Target, a cupin domain-containing protein from Actinomycetota: MKSVNLGDVAAGECAAAADHPQGRTTRRVHGADGQAIRQVLVTLRDGGALADHENPGDASLLVLRGRVRVEAGDDVWEGGEGDFLVIPDRRHNLRARGDAAVLLSFARVRPAPVGPEGA
Starting binder, a nanobody: QVKLEESGGGSVQAGGSLRLSCAASGHISDDSVMGWFRQVPGKEREGVARISRNGYIRWYADSVRDRFTISQDNAKNTVYLQMNSLKLEDTAIYYCTLGDDMFADRPGDYKVWGQGTQVTVSS

A model of the two together, with the target as the first chain:
Amino acid sequence: MKSVNLGDVAAGECAAAADHPQGRTTRRVHGADGQAIRQVLVTLRDGGALADHENPGDASLLVLRGRVRVEAGDDVWEGGEGDFLVIPDRRHNLRARGDAAVLLSFARVRPAPVGPEGA
Amino acid sequence: QVKLEESGGGSVQAGGSLRLSCAASGHISDDSVMGWFRQVPGKEREGVARISRNGYIRWYADSVRDRFTISQDNAKNTVYLQMNSLKLEDTAIYYCTLGDDMFADRPGDYKVWGQGTQVTVSS
């Protein structure tokens, strides 16, 4: 069995994020090929952001360090350490307030084939 | 060294459909994102759609989100852009792109670009 303290990892990754041109780091915590659960640690320096995006729907966010703000249309959520958000199935962004770290948890969705399968 | 092979462009009448394909050769990180930008000559490149290999990111520009669908076949390292209900303003050169950060957004965030494929929509 393998374990890691995500609080300790987030602290180290936040320090590393300050040196990145984009002001963030992304580190896979869990989710090798063939595994259903995917977990990615994202750290952001103060003022760092993830631009607008969507996900296919089955995802959550846990704040491990600092504070973040999520906007989805007119809806706004702010959270700090220990706060948990079910990510909406629509366009949203994320912004850090101070150095922050979040754990994104999601399942790889295998959509039904819609294109020319076997073509 | 990753290369992108684009296909599927061409000419179509307004209201028609086209399907673009882009295959990556070489190793692709699970945290990577692939997608499409388009460019009308004399204008800046604009994002069209993108999808991350790990399944977390799917994004469409507002102008296409009800008409275009991005999908992927990770076993083939290939993404597809189904373009339905095409309009004259969709005429552009479409570039497949690859970023090694699933949160890539601006053109400068993308490390690999295809050579581009022309899409022409006529009335």
């Amino acid at each position: 069995m393998k374990s890691v303290n995500l609080g300790d990892v987030a602290a180290g990754e936040c320090a590393a994020a300050a040196d990145h041109p984009q002001g963030r780091t992304t580190r896979r915590v869990h989710g090798a090929d063939g595994q259903a659960i995917r977990q990615v640690l994202v750290t952001l320096r103060d003022g760092g952001a993830l631009a607008d995006h969507e996900n296919p729907g089955d995802a959550s966010l846990l704040v491990l360090r600092g504070r973040v703000r999520v906007e989805a249309g007119d809806d706004v959520w702010e959270g700090g350490e220990g706060d948990f958000l079910v990510i909406p199935d629509r366009r949203h962004n994320l912004r850090a307030r101070g150095d922050a770290a979040v754990l994104l948890s999601f399942a790889r969705v295998r959509p039904a084939p819609v294109g020319p399968e076997g073509a | 060294q990753v290369k992108l092979e684009e296909s599927g462009g061409g000419s179509v009448q307004a209201g028609g459909s086209l399907r673009l394909s882009c295959a990556a050769s070489g190793h692709i990180s699970d945290d990577s994102v692939m997608g499409w930008f388009r460019q009308v000559p004399g204008k800046e490149r604009e994002g069209v759609a993108r999808i991350s290999r790990n399944g977390y990111i799917r994004w469409y520009a507002d102008s296409v989100r009800d008409r275009f669908t991005i999908s992927q076949d990770n076993a083939k390292n290939t993404v597809y852009l189904q373009m339905n209900s095409l309009k004259l303003e969709d005429t552009a050169i479409y570039y497949c792109t690859l970023g090694d950060d699933m949160f890539a957004d601006r053109p400068g965030d993308y490390k690999v670009w295809g050579q581009g494929t022309q899409v022409t929509v006529s009335s």

The target surface in play mixes two characters. Its strands offer arginines (Arg24, Arg28, Arg38, Arg108) beside greasy residues (Val40, Val42, Leu50, Leu104, Phe106), while its loops add acidic residues such as Asp33, Asp52 and Glu54. The starting binder meets this surface with all three CDRs and some framework. In CDR1, its Asp30 forms salt bridges with target Arg38 and Arg108. In CDR2, Asn54 and Tyr56 lie against target Phe106, and Arg58 pairs backbone to backbone with target Glu54. Framework Asp62 forms a salt bridge with target Arg91. In CDR3, Asp101 does the same with target Arg24, next to Met102 and Phe103.

Structures and binding outcomes alike are computed by a structure prediction model, not measured in the lab, so whether any design really binds is unknown. Numbering simply counts along each chain shown, not by an antibody scheme. Each mutant is compared with the incumbent, the best design so far.

## Tyr56 in CDR2

The edit p.Tyr56Asn swaps a large aromatic side chain for a small polar one. In the incumbent, Tyr56 packs against target Ala59, Ile87, Leu104 and Phe106.

Does p.Tyr56Asn weaken the interaction between the binder and the target?

Result: Yes, the interaction is predicted to weaken, and the incumbent stays. The model no longer places the interface with confidence, so there are no new contacts to read. A likely reason is that asparagine cannot replace the ring's broad nonpolar surface.

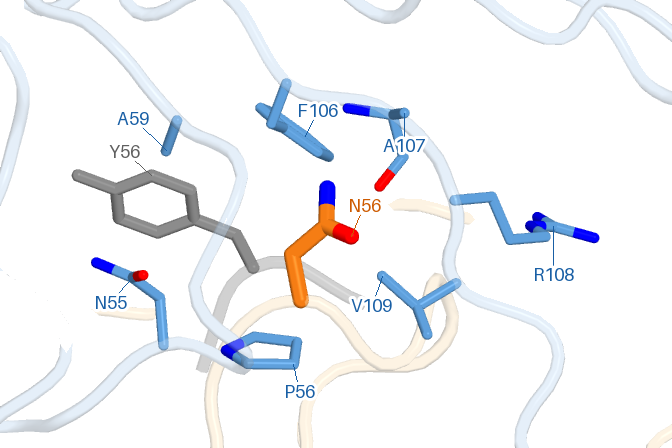
Close-up of p.Tyr56Asn laid onto the incumbent's pose, with the old side chain gray, the new one orange and target residues, including Pro56 and Phe106, blue. These views use one predicted model apiece and draw its polar contacts as dashes; the text counts only contacts that most of the models share.

## Phe103 in CDR3

The edit p.Phe103Leu keeps the side chain greasy but makes it smaller and removes the ring. Phe103 packs against target Arg24, Val42, Leu50 and Leu104.

Answer with up, down, or flat: how does the p.Phe103Leu mutant affect binding?

Result: Down, by prediction. The incumbent is kept. Leucine's contacts cannot be read, because the modelled interface is uncertain. Since both residues are hydrophobic, the lost size and aromaticity are the probable cause.

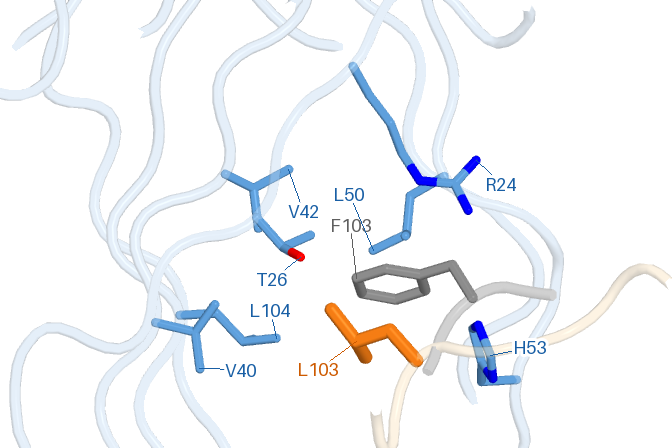
Close-up of p.Phe103Leu with target residues including Arg24, Val42, Leu50 and Leu104.

## Asp109 and Lys111 in CDR3

The mutant p.Asp109Glu/p.Lys111Asp carries two edits. One lengthens an acidic side chain; the other turns a positive charge negative. Asp109 has only a marginal contact with target Gln22, and Lys111 has no steady contact with the target.

Does the p.Asp109Glu/p.Lys111Asp mutant lose affinity for the target?

Result: No, it is predicted to gain affinity, and it becomes the new incumbent. Glu109 now hydrogen-bonds to target Gln22 and packs against it, while Asp111 still has no steady contact. The longer reach of glutamate may help, but the edits came together, so the gain can't be assigned to either.

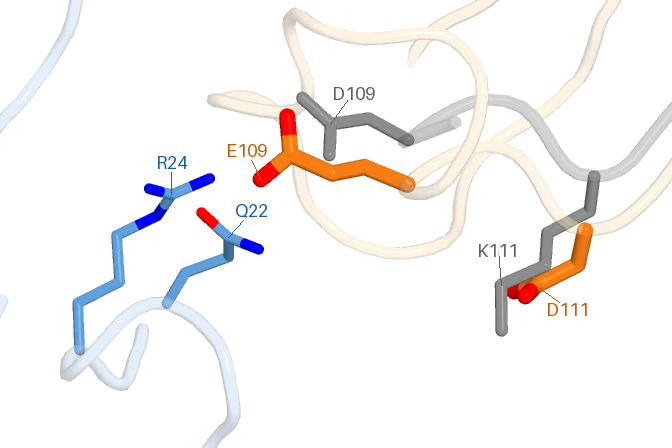
Close-up of p.Asp109Glu/p.Lys111Asp with target residues Gln22 and Arg24.

## Asp30 in CDR1

The edit p.Asp30Thr replaces an acid with a small neutral residue. In the incumbent, Asp30 forms salt bridges with target Arg28, Arg38 and Arg108, though it also sits near the like-charged target Asp33.

Is binding gained or reduced with p.Asp30Thr?

Result: Reduced, the model predicts, so the incumbent remains. Thr30 keeps only a hydrogen bond to target Arg28, and at a distance Glu109 loses its hydrogen bond to target Gln22. Giving up a negative charge among three arginines probably costs more than easing the repulsion from Asp33 returns.

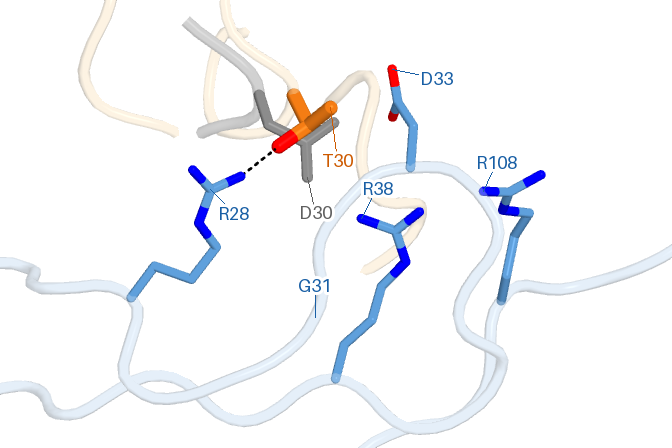
Close-up of p.Asp30Thr with target residues including Arg28, Asp33, Arg38 and Arg108.

## Met102 in CDR3

The edit p.Met102Glu puts a charged side chain where a nonpolar one was. Met102 packs against target Val40.

What's p.Met102Glu likely to do to binding?

Result: Likely diminish it, and by a large predicted margin. The incumbent stands. The model finds no dependable arrangement for the mutant. The plausible reason is that a charged group is a poor match for a greasy valine.

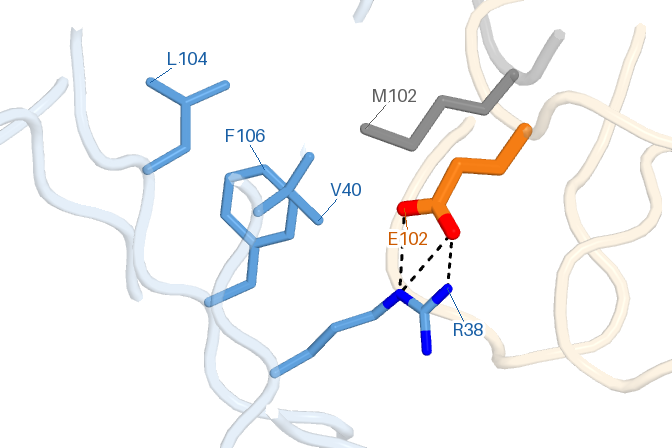
Close-up of p.Met102Glu with target residues Arg38, Val40, Leu104 and Phe106.

## Gly55 in CDR2 and Glu109 in CDR3

The mutant p.Gly55Leu/p.Glu109Leu places leucine at two separate sites. Gly55 has slight contact with target Pro56 and Phe106. Glu109 hydrogen-bonds to target Gln22 and packs against it.

Does p.Gly55Leu/p.Glu109Leu weaken the interaction between the binder and the target?

Result: Yes, the predicted interaction is far weaker, and the incumbent is unchanged. Neither leucine has a trustworthy modelled position. One edit adds bulk and the other removes a charge, and this mutant alone can't show which does the harm.

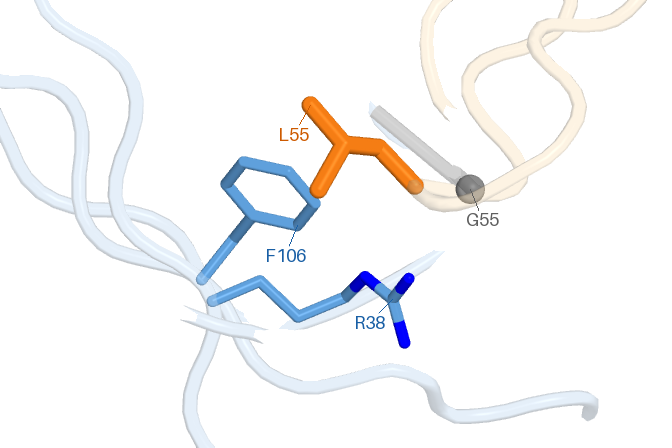
Close-up of p.Gly55Leu, from the double mutant, laid onto the incumbent's pose with target residues Arg38 and Phe106.

## Asp101 and Met102 in CDR3

The mutant p.Asp101Tyr/p.Met102Trp installs two neighboring aromatics. Asp101 forms a salt bridge with target Arg24, and Met102 packs against target Val40.

Answer with up, down, or flat: how does the p.Asp101Tyr/p.Met102Trp mutant affect binding?

Result: Down, with a large predicted loss. The incumbent holds. No new contacts can be trusted here. Tyrosine cannot supply the negative charge that pairs with Arg24, which may explain part of the loss, but the effect of tryptophan isn't separable.

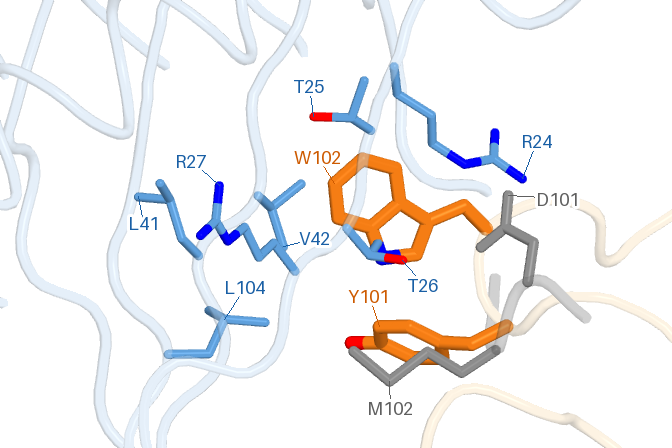
Close-up of p.Asp101Tyr/p.Met102Trp laid onto the incumbent's pose with target residues including Arg24, Val42 and Leu104.

## Tyr56 revisited

The edit p.Tyr56Asn returns, now in an incumbent that carries Glu109 and Asp111. Here Tyr56 packs against target Asn55, Ile87, Leu104 and Phe106, and its backbone hydrogen-bonds to Asn55.

Does the p.Tyr56Asn mutant lose affinity for the target?

Result: Yes, much of the predicted affinity is lost, and the incumbent stays in place. Once more the model cannot settle the interface. The earlier inference still fits: a small polar side chain is a weak substitute for an aromatic one against this largely nonpolar patch.

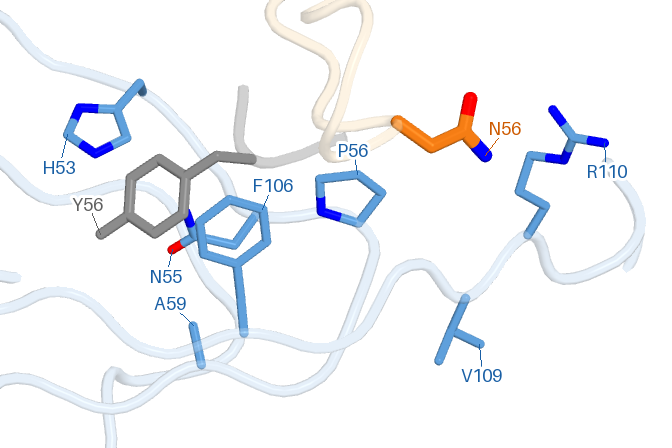
Close-up of p.Tyr56Asn laid onto the incumbent's pose with target residues including His53, Asn55, Pro56 and Phe106.

## Glu109 in CDR3

The edit p.Glu109Gly strips away the whole side chain. Glu109 hydrogen-bonds to target Gln22 and packs against it.

Is binding gained or reduced with p.Glu109Gly?

Result: Reduced, and heavily, according to the prediction. The incumbent is retained. The mutant's interface is too uncertain to describe. Glycine has no side chain with which to hold Gln22, a likely reason for the drop.

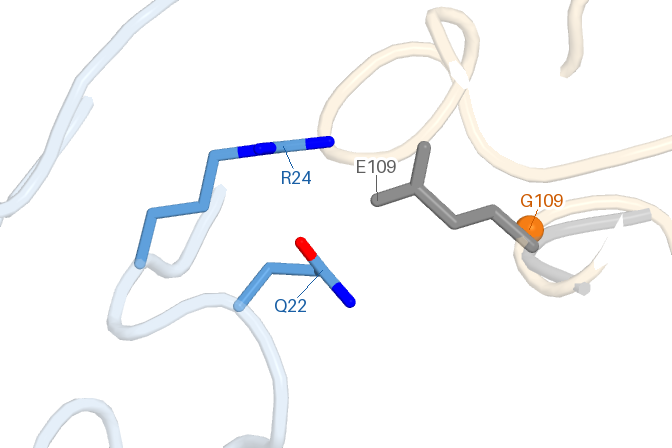
Close-up of p.Glu109Gly laid onto the incumbent's pose with target residues Gln22 and Arg24.

## Arg58 and Trp59 in CDR2

The mutant p.Arg58Tyr/p.Trp59Tyr makes both neighbors tyrosine. Arg58 pairs backbone to backbone with target Glu54 and packs against target Pro56. Trp59 has light contact with target Asp52, His53 and Arg91.

What's p.Arg58Tyr/p.Trp59Tyr likely to do to binding?

Result: Likely diminish it severely, so the incumbent carries on. The modelled contacts are unreliable. Losing arginine's positive charge near the acidic Glu54 could contribute, though the paired edits leave the blame undivided.

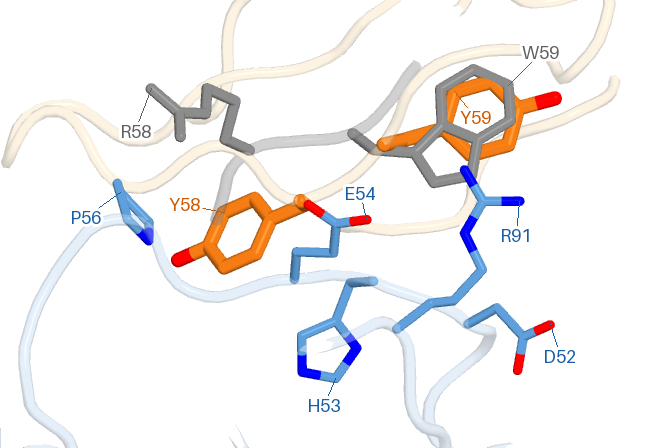
Close-up of p.Arg58Tyr/p.Trp59Tyr laid onto the incumbent's pose with target residues including Asp52, His53, Glu54 and Pro56.

## Gly55 in CDR2

The edit p.Gly55Tyr gives a residue with no side chain a large aromatic one. Gly55 only grazes target Pro56 and Phe106.

Does p.Gly55Tyr weaken the interaction between the binder and the target?

Result: Yes, it is predicted to weaken it greatly, and the incumbent is not replaced. The model offers no firm placement for Tyr55. Added bulk at this close-fitting position is the probable problem, although the contacts cannot confirm it.

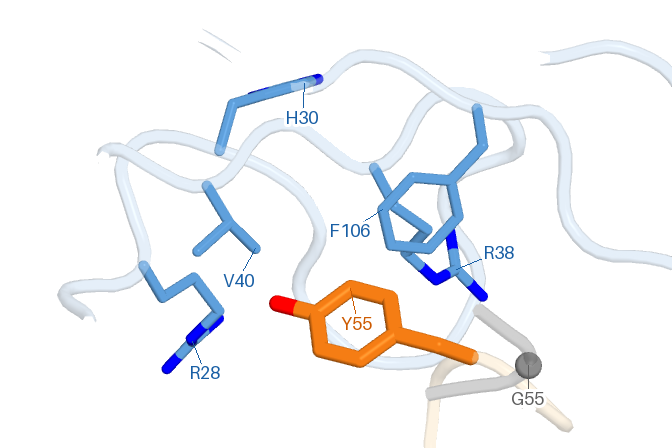
Close-up of p.Gly55Tyr with target residues including Arg28, Arg38, Val40 and Phe106.

## Asn54 in CDR2

The edit p.Asn54Phe trades a small polar side chain for a large aromatic one. Asn54 packs against target Phe106.

Answer with up, down, or flat: how does the p.Asn54Phe mutant affect binding?

Result: Up, with a large predicted gain, and this mutant becomes the incumbent. The pose shifts: Phe54 packs against target Asp33, Gly34 and Arg108 instead of Phe106. Asp30 gives up its salt bridges with target Arg38 and Arg108, but its side chain now hydrogen-bonds to the backbone of Asp33 and its own backbone to Arg38. Neighboring Asp31 gains a salt bridge with Arg38. The larger packing surface of phenylalanine probably helps, along with these rearrangements.

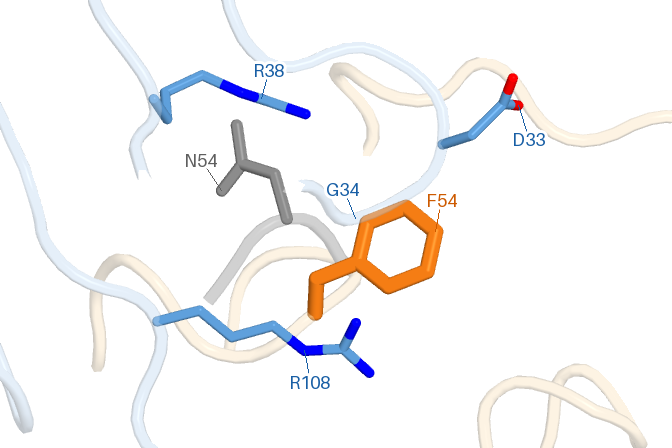
Close-up of p.Asn54Phe, with the old binder laid onto the new pose, and target residues Asp33, Gly34, Arg38 and Arg108.

## Arg58 in CDR2

The edit p.Arg58Thr shortens the side chain and removes its charge. In the new incumbent, Arg58 forms a salt bridge with target Glu54, packs against Glu54 and Pro56, and keeps its backbone pairing with Glu54.

Does the p.Arg58Thr mutant lose affinity for the target?

Result: Yes, a great deal of it is predicted to go, and the incumbent remains. Thr58 retains the backbone pairing but neither the salt bridge nor the packing. Phe54 also leaves target Asp33 and Gly34 for Arg38, and Asp30 loses its hydrogen bond to the Asp33 backbone. The missing positive charge opposite Glu54 is a reasonable explanation.

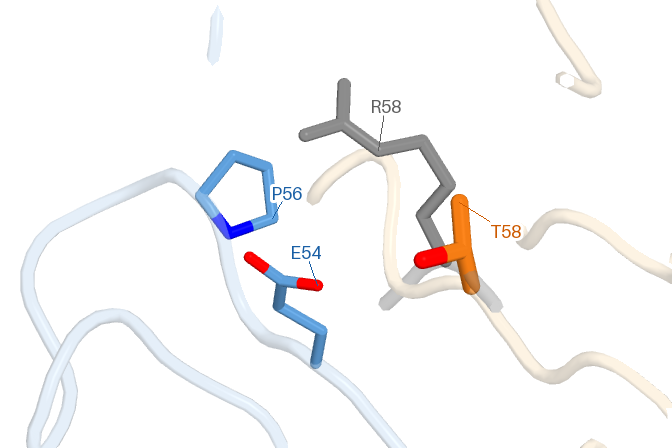
Close-up of p.Arg58Thr with target residues Glu54 and Pro56.

## Ser32 in CDR1 and Arg58 in CDR2

The mutant p.Ser32Glu/p.Arg58Met adds an acid in CDR1 and a neutral, greasy side chain in CDR2. Ser32 has no steady target contact. Arg58 has the same salt bridge, packing and backbone pairing as before.

Is binding gained or reduced with p.Ser32Glu/p.Arg58Met?

Result: Reduced, with a steep predicted fall. The incumbent is kept. Neither new side chain is placed reliably. Methionine, like threonine, cannot form the salt bridge with Glu54, but a contribution from Glu32 can't be excluded.

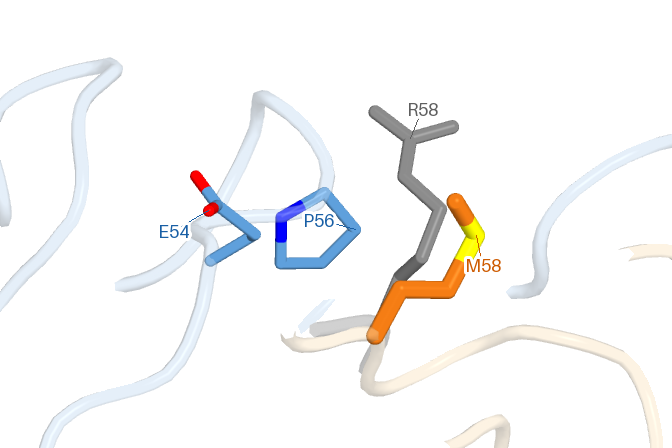
Close-up of p.Arg58Met, from the double mutant, with target residues Glu54 and Pro56.

## Phe54 and Trp59 in CDR2

The mutant p.Phe54Val/p.Trp59Glu removes two aromatics. Phe54 packs against target Asp33, Gly34 and Arg108, and Trp59 against target Asp52 and His53.

What's p.Phe54Val/p.Trp59Glu likely to do to binding?

Result: Likely diminish it, again by a wide predicted margin, leaving the incumbent in place. The model gives no clear view of the new contacts. Loss of aromatic packing surface is the simplest inference, with the two edits' shares unknown.

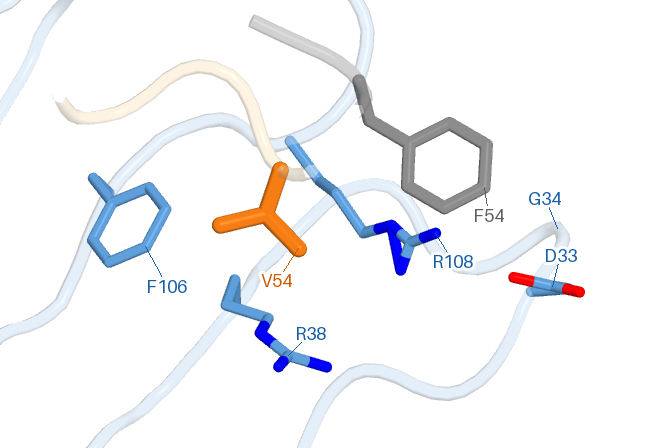
Close-up of p.Phe54Val, from the double mutant, with target residues including Asp33, Gly34, Arg38 and Arg108.

## The final design

The overall best is the last incumbent, which differs from the start by p.Asn54Phe/p.Asp109Glu/p.Lys111Asp.

Final binder: QVKLEESGGGSVQAGGSLRLSCAASGHISDDSVMGWFRQVPGKEREGVARISRFGYIRWYADSVRDRFTISQDNAKNTVYLQMNSLKLEDTAIYYCTLGDDMFADRPGEYDVWGQGTQVTVSS

It is predicted to bind far better than the starting design, though confidence in its modelled interface is only moderate. In this pose Glu109 forms a salt bridge with target Arg24, as Asp101 does.

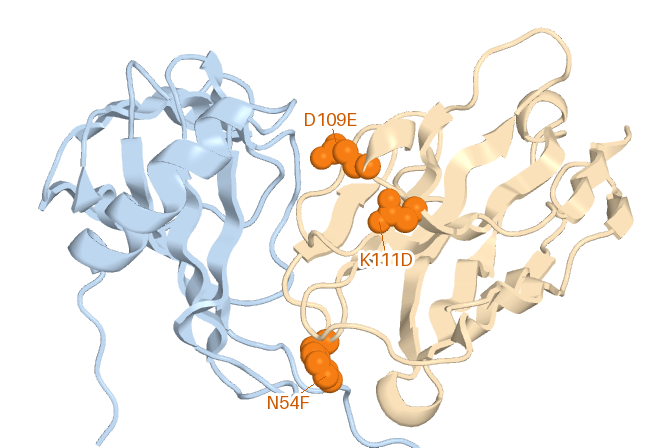
The whole final complex, with the target pale blue, the binder pale orange and the side chains that differ from the start shown as orange spheres.

## What this target wants from a binder

The predictions favor acidic side chains facing the target's arginines. Asp30 in CDR1 is better kept than changed to threonine. At position 109, glutamate is favored over glycine, and leucine also fails there, though alongside another edit. Asp101 probably belongs to the same group, but it was tested only together with Met102.

They also favor aromatic surface at specific places. Position 56 wants tyrosine rather than asparagine, position 103 wants phenylalanine rather than leucine, and position 54 gains from phenylalanine. Trp59 may matter too, but it changed only in pairs. Aromatics are not welcome everywhere: tyrosine at 55 is predicted to be costly, and glycine there looks safest.

Position 58 wants arginine, facing target Glu54. Threonine alone is predicted to do badly, and tyrosine and methionine do no better in their double mutants. Position 102 wants an uncharged, nonpolar side chain such as methionine; glutamate is disfavored, and tryptophan remains unresolved.

What to avoid, then, is neutralizing the charges that face opposite charges, shrinking the aromatic contacts, and adding bulk at Gly55. The value of Asp111 stays open, since it arrived with Glu109 and shows no steady contact of its own.